# Side-chain choices in a minibinder against a response regulator receiver protein

A surface that sets acidic residues beside exposed aromatic rings poses two chemical problems at once. A binder must cover the nonpolar patches, yet supply partners for the charged and polar groups that it shields from water. The site examined here, on a response regulator receiver protein from Chitinophagaceae, was of this kind. All structures and outcomes described were computed predictions, not measurements.

Target sequence: MSILRILLAEDDDDDREMFCTFLAGRNDVELFACVENGLEAIDALAAIISSDKLPDMILLDQNMPKQNGLQTLKILKENPVYAAIPVFIYSTYADGALRERSLQAGAISVFSKPFTMQGYNEMLESMLSAMHRSSFDKNIL

Starting 80-residue minibinder: QKKFKKKKKKLLRLIKHLLKYAAKNGMPELVEYLDSMLEAAENADDNIDLKLMIKRVKKFIKKHPKPLSKAVKEFKKEEQ

Backbone model:
Amino acid sequence: MSILRILLAEDDDDDREMFCTFLAGRNDVELFACVENGLEAIDALAAIISSDKLPDMILLDQNMPKQNGLQTLKILKENPVYAAIPVFIYSTYADGALRERSLQAGAISVFSKPFTMQGYNEMLESMLSAMHRSSFDKNIL
Amino acid sequence: QKKFKKKKKKLLRLIKHLLKYAAKNGMPELVEYLDSMLEAAENADDNIDLKLMIKRVKKFIKKHPKPLSKAVKEFKKEEQ
Repeated sequence: MSILRILLAEDDDDDREMFCTFLAGRNDVELFACVENGLEAIDALAAIISSDKLPDMILLDQNMPKQNGLQTLKILKENPVYAAIPVFIYSTYADGALRERSLQAGAISVFSKPFTMQGYNEMLESMLSAMHRSSFDKNIL
Repeated sequence: QKKFKKKKKKLLRLIKHLLKYAAKNGMPELVEYLDSMLEAAENADDNIDLKLMIKRVKKFIKKHPKPLSKAVKEFKKEEQ
């Protein structure tokens, strides 16, 4: 059973800390990196040396300074090195316009930001389920 | 215990006012989000979830700087 690695891009200090605290209670997923905007997400991926692996998934806050989630998603999907990485977007609330544009740009799913710890668990389980359906691999159990 | 229940009551009142706002302005995804939050707040029994819900509501209010109800003003006063 391999541990999956997630890149989080989130500019809010409290939301970054909350996600990190949430992941610390799990044994199936860990942080690849935790960055503050879309430019830092690209920089973190570009800094990978040949002896390390790309993250298994990326979670992007839509609302970030410098480079937002949708802008970052488009850049990732246009780069053949990163295009295969599953990307998810979340936002304080995700309306239909954001969902449509994000899915059209290649996001796997779009979430509204959780407001309970159970909500964080449900979001992560949804992300894992979507990855297993895509990869035809069931390694969540 | 008294503080938790008081904060919970104020949060519930604020969510209900924001639901009216979202419904009036045709924001069905926000209505769904706030409905789910209302149910979670009604059943809340720990401070972590309560603080997170308050944070989510505060971010929404910040994006809409004009308060529309007495409950929004009351909630801001209690948060100083």

The binder's second helix (including positions 29 to 40) lay against the target's loop residues Thr92, Tyr93 and Phe115. Its third helix (including positions 48 to 63) faced the target's acidic Asp12, Asp14 and Asp15, along with Met18 and the stretch from Lys113 to Tyr120. Every mutation was made in the binder, and each candidate was compared with the parent sequence, meaning the best design up to that point.

## Asp29, Phe30, Leu33 and Thr36

With aspartate in place of Glu29, phenylalanine in place of Leu30, leucine in place of Tyr33 and threonine in place of Ser36, predicted affinity fell. Leu33, lacking a hydroxyl, gave up tyrosine's hydrogen bonds to the target's Thr92 and Lys113 backbone. The shorter Asp29 no longer bonded to the target's Gly96, and Phe30 found no lasting contact. New packing of Thr36 against the target's Phe115 apparently did not compensate.

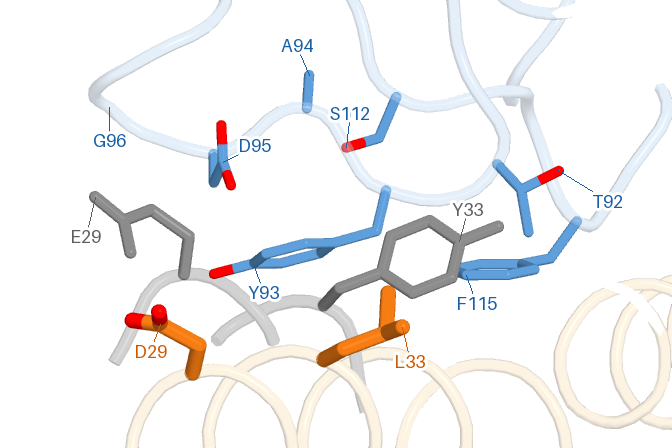
Leucine in place of Tyr33 and aspartate in place of Glu29 near the target's Tyr93, Gly96 and Phe115, with old side chains gray, new ones orange and target residues blue. Dashes in these pictures mark polar contacts in a single prediction; the description keeps to bonds found in a majority of the models.

## Trp33, Leu48, Asn49 and Ala56

The candidate with tryptophan in place of Tyr33, leucine in place of Ile48, asparagine in place of Asp49 and alanine in place of Arg56 lost much predicted affinity. Arg56 had formed a salt bridge with the target's Asp15 and hydrogen bonds to Tyr120 and the Pro114 backbone, none of which alanine could supply. Positions 48 and 49 also lost hold of the target's Met117, whereas Trp33 retained much of tyrosine's packing.

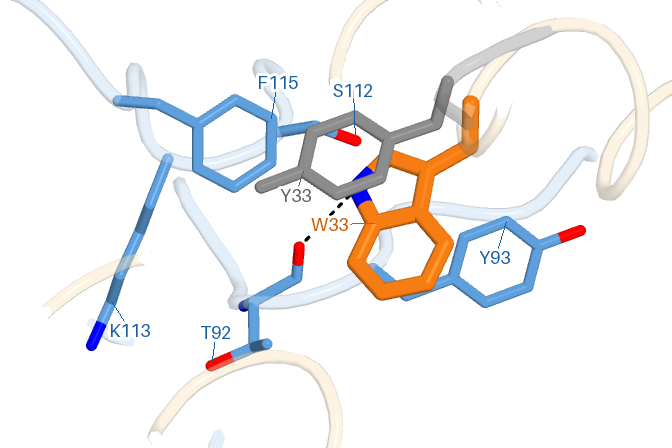
Tryptophan in place of Tyr33 beside the target's Thr92, Tyr93 and Phe115.

## Met30

With methionine in place of Leu30, the predicted strength of binding persisted. The similarly nonpolar methionine still rested on the target's Tyr93 and added a backbone hydrogen bond to it, while the binder's Tyr33 lost its bond to the target's Lys113. These changes may have cancelled, and the parent sequence was retained.

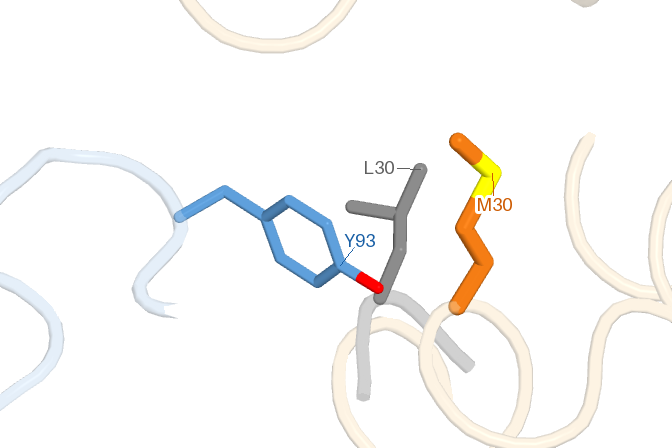
Methionine in place of Leu30 beside the target's Tyr93.

## Ala31, Ala37, Arg51 and Val73

Following the introduction of alanine in place of Val31 and Met37, arginine in place of Lys51 and valine in place of Lys73, the target was predicted to be bound worse than by the parent sequence. Only position 37 touched the target consistently, at Phe115, and alanine presumably covered less of that ring. The binder's Tyr33 also lost contact with the target's Ser112 and Lys113.

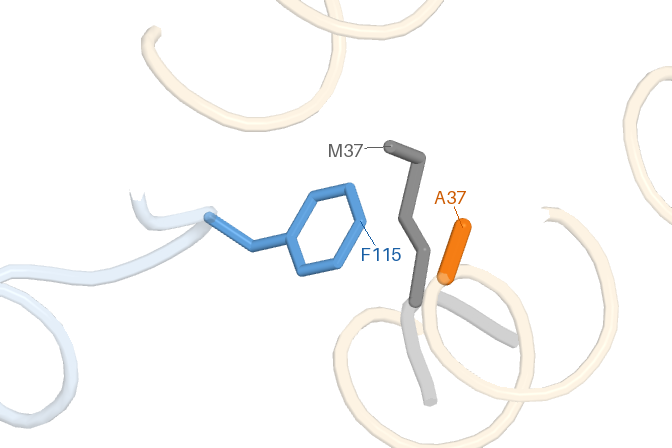
Alanine in place of Met37 beside the target's Phe115.

## Arg29, Val36, Trp53 and Tyr56

With arginine in place of Glu29, valine in place of Ser36, tryptophan in place of Met53 and tyrosine in place of Arg56, predicted affinity fell sharply. No reliable bound arrangement emerged. Removing the charge that paired with the target's Asp15 and adding bulk beside its Phe115 were both plausible causes.

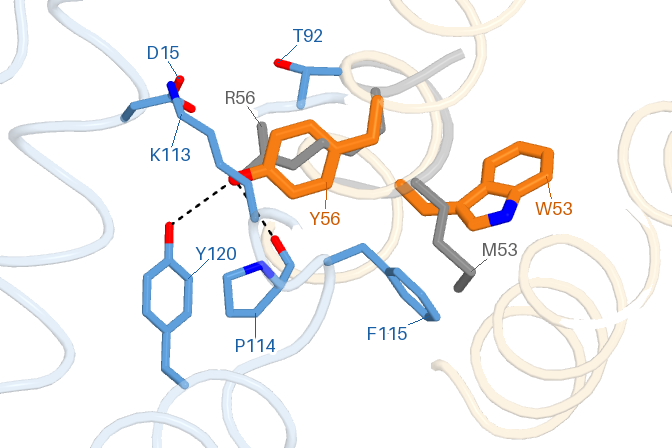
Tyrosine in place of Arg56 and tryptophan in place of Met53, with the target's Asp15, Phe115 and Tyr120.

## Met40

The candidate with methionine in place of Ala40 lost predicted affinity. The longer side chain kept the contact with the target's Phe115 and reached Thr116, while the binder's Lys55 stopped packing against the target's Asp14. The contacts offered no clear explanation, although this second-helix position may have had little room to spare.

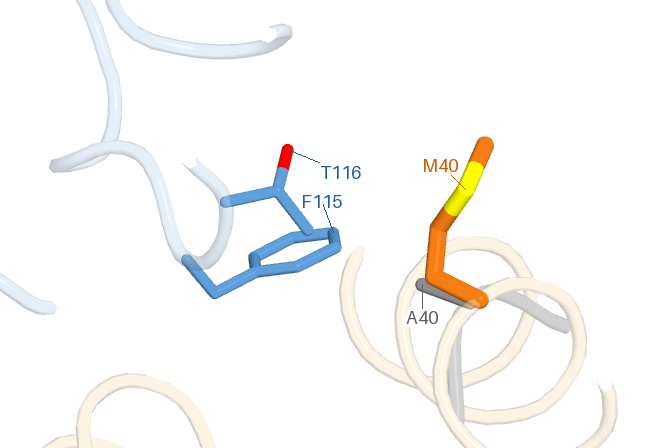
Methionine in place of Ala40 beside the target's Phe115 and Thr116.

## Leu56

With leucine in place of Arg56, the predicted strength of binding shrank greatly. Leucine lay against the target's Lys113 and Phe115 but could not bond to Asp15, Pro114 or Tyr120, and the binder's Lys55 lost its salt bridge to the target's Asp12. This single mutation suggested that nonpolar packing could not replace arginine's guanidinium group, which combines positive charge with several hydrogen-bond donors.

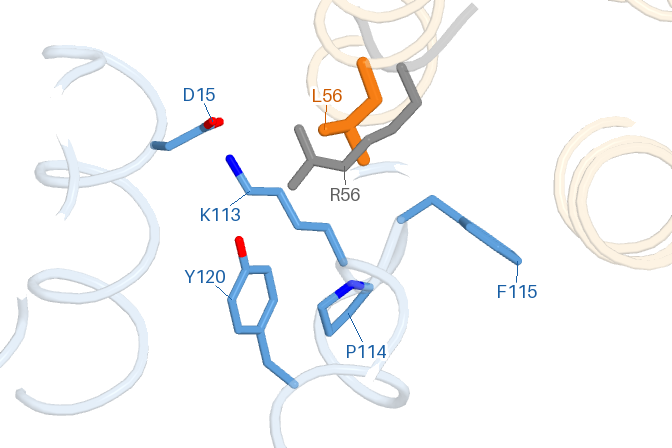
Leucine in place of Arg56 among the target's Asp15, Lys113, Pro114, Phe115 and Tyr120.

## Trp33

With tryptophan in place of Tyr33 as the only mutation, the target was predicted to be bound better, and this candidate became the parent sequence. The contacts did not readily explain the gain, since tryptophan gave up tyrosine's hydrogen bonds and packed only on the target's Tyr93. Its broader ring may have suited that aromatic neighbour. Elsewhere, the binder's Leu30 gained a backbone hydrogen bond to the same tyrosine, and Arg56 reached the target's Thr92. The earlier loss in a candidate carrying Trp33 thus probably arose from the accompanying mutations.

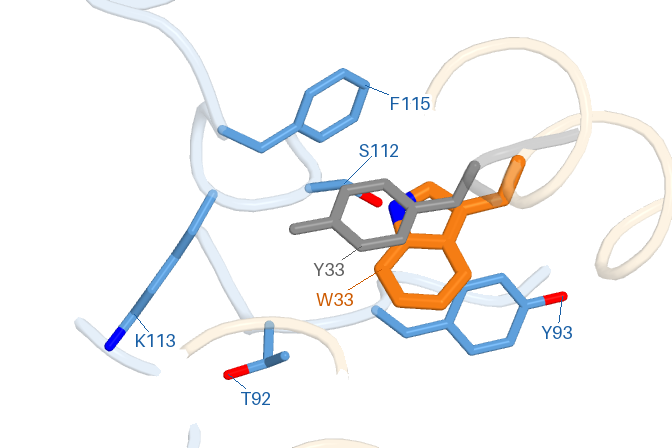
Tryptophan in place of Tyr33 with the target's Thr92, Tyr93, Lys113 and Phe115.

## Ala30, Tyr55, Tyr56 and Glu63

With alanine in place of Leu30, tyrosine in place of Lys55 and Arg56, and glutamate in place of Lys63, predicted affinity fell steeply. The complex could not be modelled with confidence. Lys55 and Arg56 had paired with the target's Asp12, Asp14 and Asp15, so neutral rings probably left this acidic cluster poorly matched.

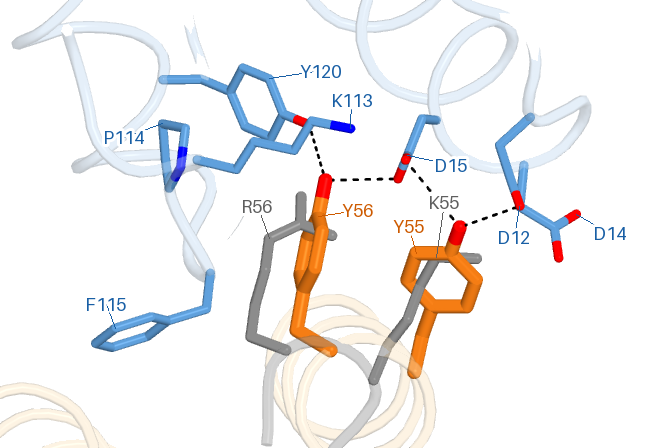
Tyrosine in place of Arg56 and Lys55, with the target's Asp12, Asp14 and Asp15.

## Tyr30

The candidate with tyrosine in place of Leu30 lost predicted affinity. It still packed on the target's Tyr93, but the backbone hydrogen bond disappeared, as did the contact between the binder's Arg56 and the target's Thr92. A rigid ring may have fitted here less easily than leucine or methionine.

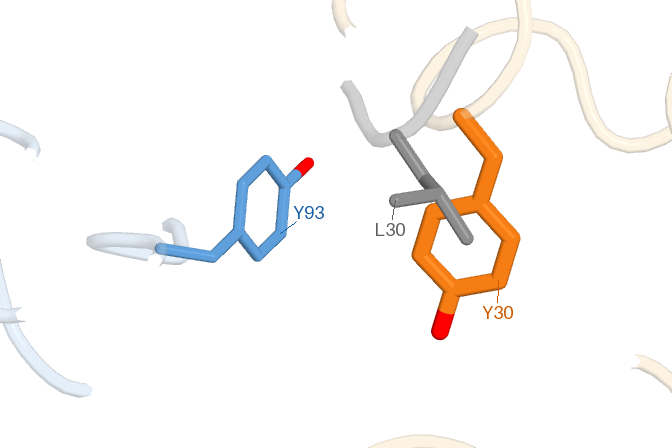
Tyrosine in place of Leu30 beside the target's Tyr93.

## Arg51, Ile52, Leu53 and His55

With arginine in place of Lys51, isoleucine in place of Leu52, leucine in place of Met53 and histidine in place of Lys55, the predicted strength of binding grew. All four third-helix mutations passed into the parent sequence.

Where Lys51 had made no stable contact, Arg51 formed salt bridges with the target's Asp14 and Glu17 and lay against Met18. His55 exchanged lysine's salt bridges for hydrogen bonds to the target's Asp12 and Asp15, and packed on Asp14 and Met18. Ile52 traded the target's Tyr120 for Met117, while Leu53 stayed on Phe115. Fuller engagement of the acidic patch was a plausible cause, but no mutation could be credited alone. Arg51 had made no such contacts in an earlier candidate, suggesting that it depended on its neighbours.

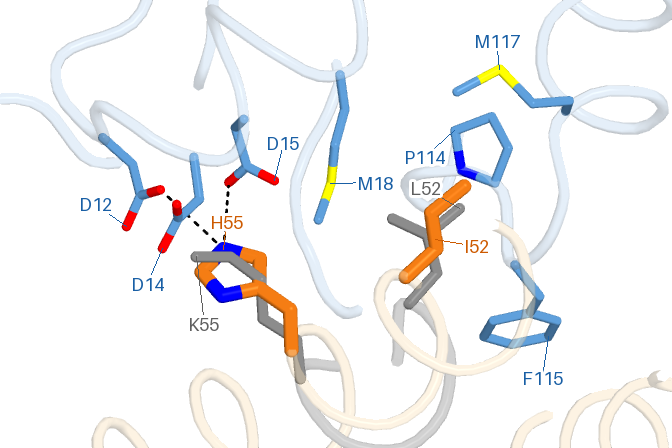
Isoleucine in place of Leu52 and histidine in place of Lys55 near the target's Asp12, Asp15, Met18 and Met117.

## Leu48

With leucine in place of Ile48, the target was predicted to be bound about as well as before. Both isomers packed against the target's Met117, which seemed indifferent to their branching. Ile48 was kept.

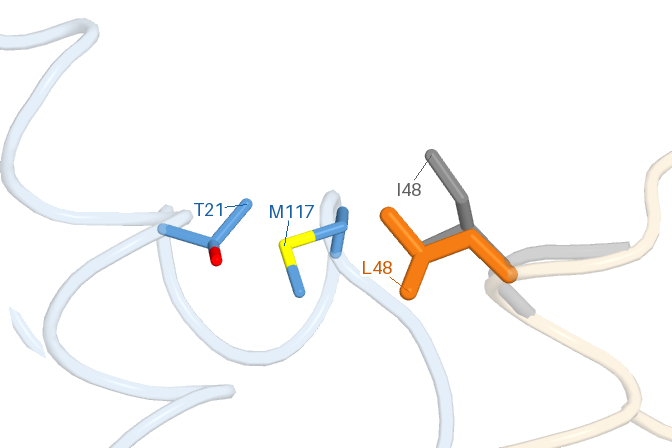
Leucine in place of Ile48 near the target's Thr21 and Met117.

## Tyr33, Ala53, Phe64 and Phe67

With tyrosine in place of Trp33, alanine in place of Leu53, and phenylalanine in place of His64 and Pro67, predicted affinity fell. Tyr33 regained a hydrogen bond to the target's Thr92, but the binder's Glu29 and Leu30 lost theirs to the target's Gly96 and Tyr93. Ala53 only grazed the target's Phe115, and neither phenylalanine found a new partner. The result was consistent with a preference for Trp33, without isolating it.

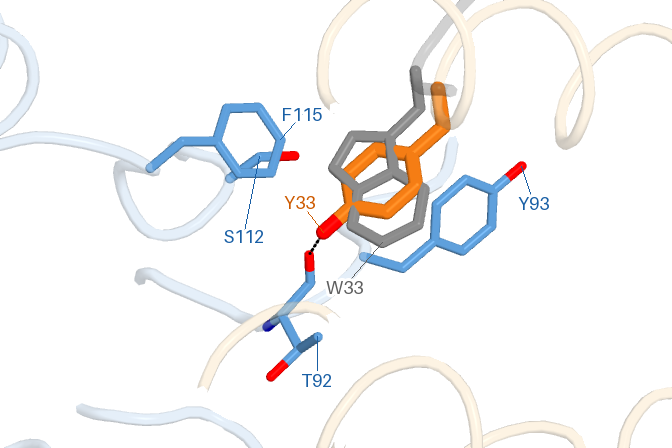
Tyrosine in place of Trp33 beside the target's Thr92, Tyr93 and Phe115.

## Ile37, Ser49, Trp52 and Trp53

The candidate with isoleucine in place of Met37, serine in place of Asp49, and tryptophan in place of Ile52 and Leu53 lost much predicted affinity. Ile37 and Trp53 still met the target's Phe115, but Ser49 lost aspartate's hydrogen bond to the Met117 backbone, and Trp52 touched only Met18. The binder's Ile48, Arg51 and His55 also lost packing, as though the large rings had displaced the third helix.

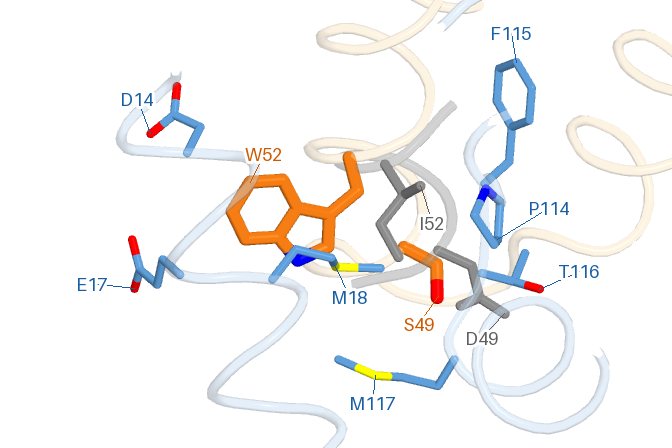
Tryptophan in place of Ile52 and serine in place of Asp49 near the target's Met18, Phe115 and Met117.

## Phe40, His51, Gln52 and Thr56

With phenylalanine in place of Ala40, histidine in place of Arg51, glutamine in place of Ile52 and threonine in place of Arg56, the predicted strength of binding shrank drastically. No dependable complex was obtained. Two arginines facing target carboxylates had gone, and a polar amide had replaced a hydrophobic contact with the target's Met18 and Phe115; either change could have contributed.

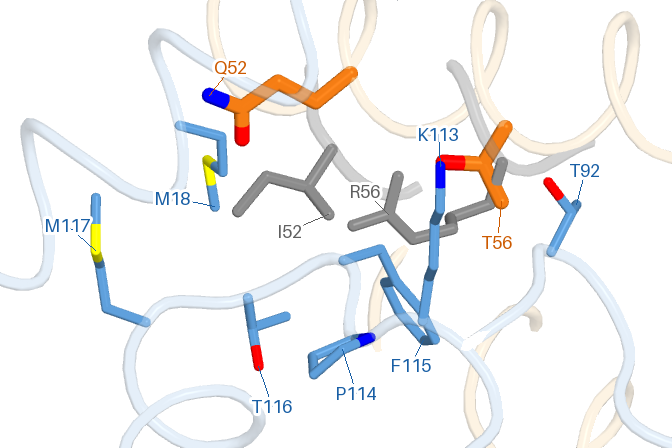
Glutamine in place of Ile52 and threonine in place of Arg56, with the target's Met18, Pro114 and Phe115.

## Glu49, Met52, Leu60 and Ala63

Following the introduction of glutamate in place of Asp49, methionine in place of Ile52, leucine in place of Phe60 and alanine in place of Lys63, the target was predicted to be bound far worse. Met52 and Leu60 preserved their predecessors' packing, but Ala63 no longer reached the target's Asn63. Glu49 kept the charge yet lost the target's Thr116 and Met117, suggesting that the backbone hydrogen bond depended on aspartate's exact length.

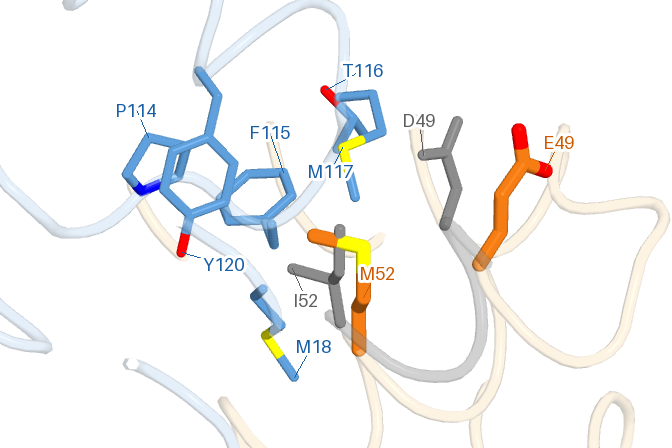
Methionine in place of Ile52 and glutamate in place of Asp49 near the target's Met18, Thr116 and Met117.

## Asn36

With asparagine in place of Ser36, predicted affinity held steady. Both small polar side chains merely brushed the target's Phe115, so probably little was at stake. The parent sequence was unchanged.

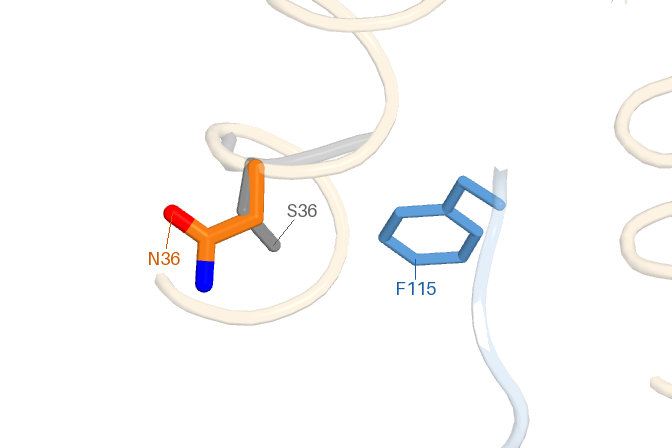
Asparagine in place of Ser36 near the target's Phe115.

## Tyr33, Asn40, Ser49 and Trp52

The candidate with tyrosine in place of Trp33, asparagine in place of Ala40, serine in place of Asp49 and tryptophan in place of Ile52 lost a great deal of predicted affinity. Ser49 again made no lasting contact, Trp52 left the target's Phe115, and the binder's Ile48 and Arg51 lost their packing on the target's methionines. New contacts from Tyr33 to the target's Thr92 and from Asn40 to its Thr116 apparently could not offset this.

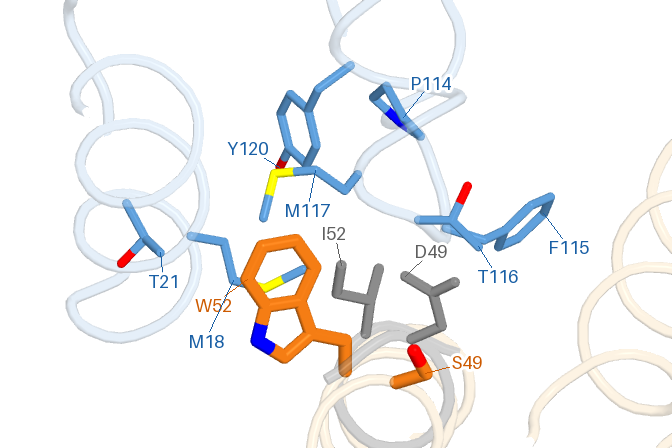
Tryptophan in place of Ile52 and serine in place of Asp49, with the target's Phe115, Met117 and Tyr120.

## Asn30, Tyr49, Leu51 and Arg55

With asparagine in place of Leu30, tyrosine in place of Asp49, leucine in place of Arg51 and arginine in place of His55, the predicted strength of binding shrank severely. The binder could not be placed reliably. Removing the side chains that bonded to the target's Met117, Asp14 and Glu17 may have been responsible, even though Arg55 offered a positive charge.

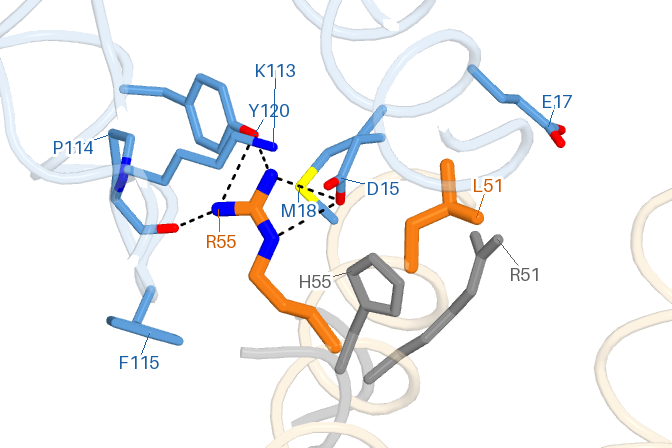
Arginine in place of His55 and leucine in place of Arg51, with the target's Asp15, Glu17 and Met18.

## The resulting design and the preferences of the site

The best design carried Trp33, Arg51, Ile52, Leu53 and His55. Its interface was modelled with confidence, and it was predicted to bind far better than the starting design.

Final sequence: QKKFKKKKKKLLRLIKHLLKYAAKNGMPELVEWLDSMLEAAENADDNIDLRILIHRVKKFIKKHPKPLSKAVKEFKKEEQ

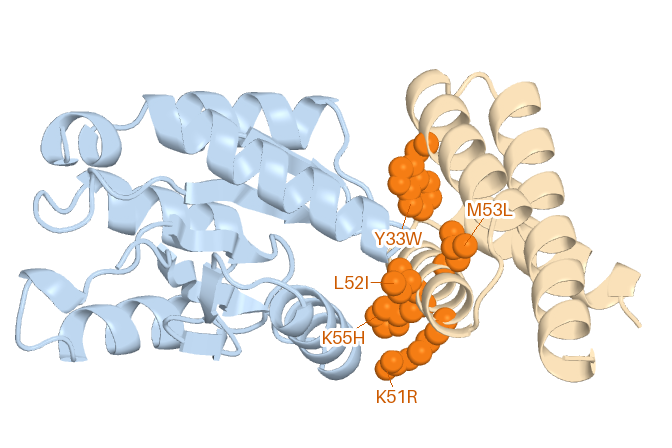
The whole final complex, with the target pale blue, the binder pale orange and side chains that differ from the start as orange spheres.

The predictions favored a third helix that met the target's acidic residues with positive charges and hydrogen-bond donors. Arg56 had the clearest support, linking the target's Asp15, Pro114 and Tyr120; every candidate lacking it fared far worse. The binder's Arg51, His55 and Lys59 completed this polar face, and Asp49 bonded to the target's Met117 backbone, although evidence for Arg51, His55 and Asp49 came only from combined mutations.

On the nonpolar surface, the predictions favored tryptophan at position 33 and leucine or methionine at 30, beside the target's Tyr93. The binder's Met37, Ala40, Ile52 and Leu53 covered the target's Phe115 with modest aliphatic side chains, and positions 36 and 48 tolerated conservative exchanges. The changes to avoid were loss of Arg56, tyrosine at 30, added bulk at 40 and, less certainly, tryptophan at 52 or 53 and replacement of Asp49.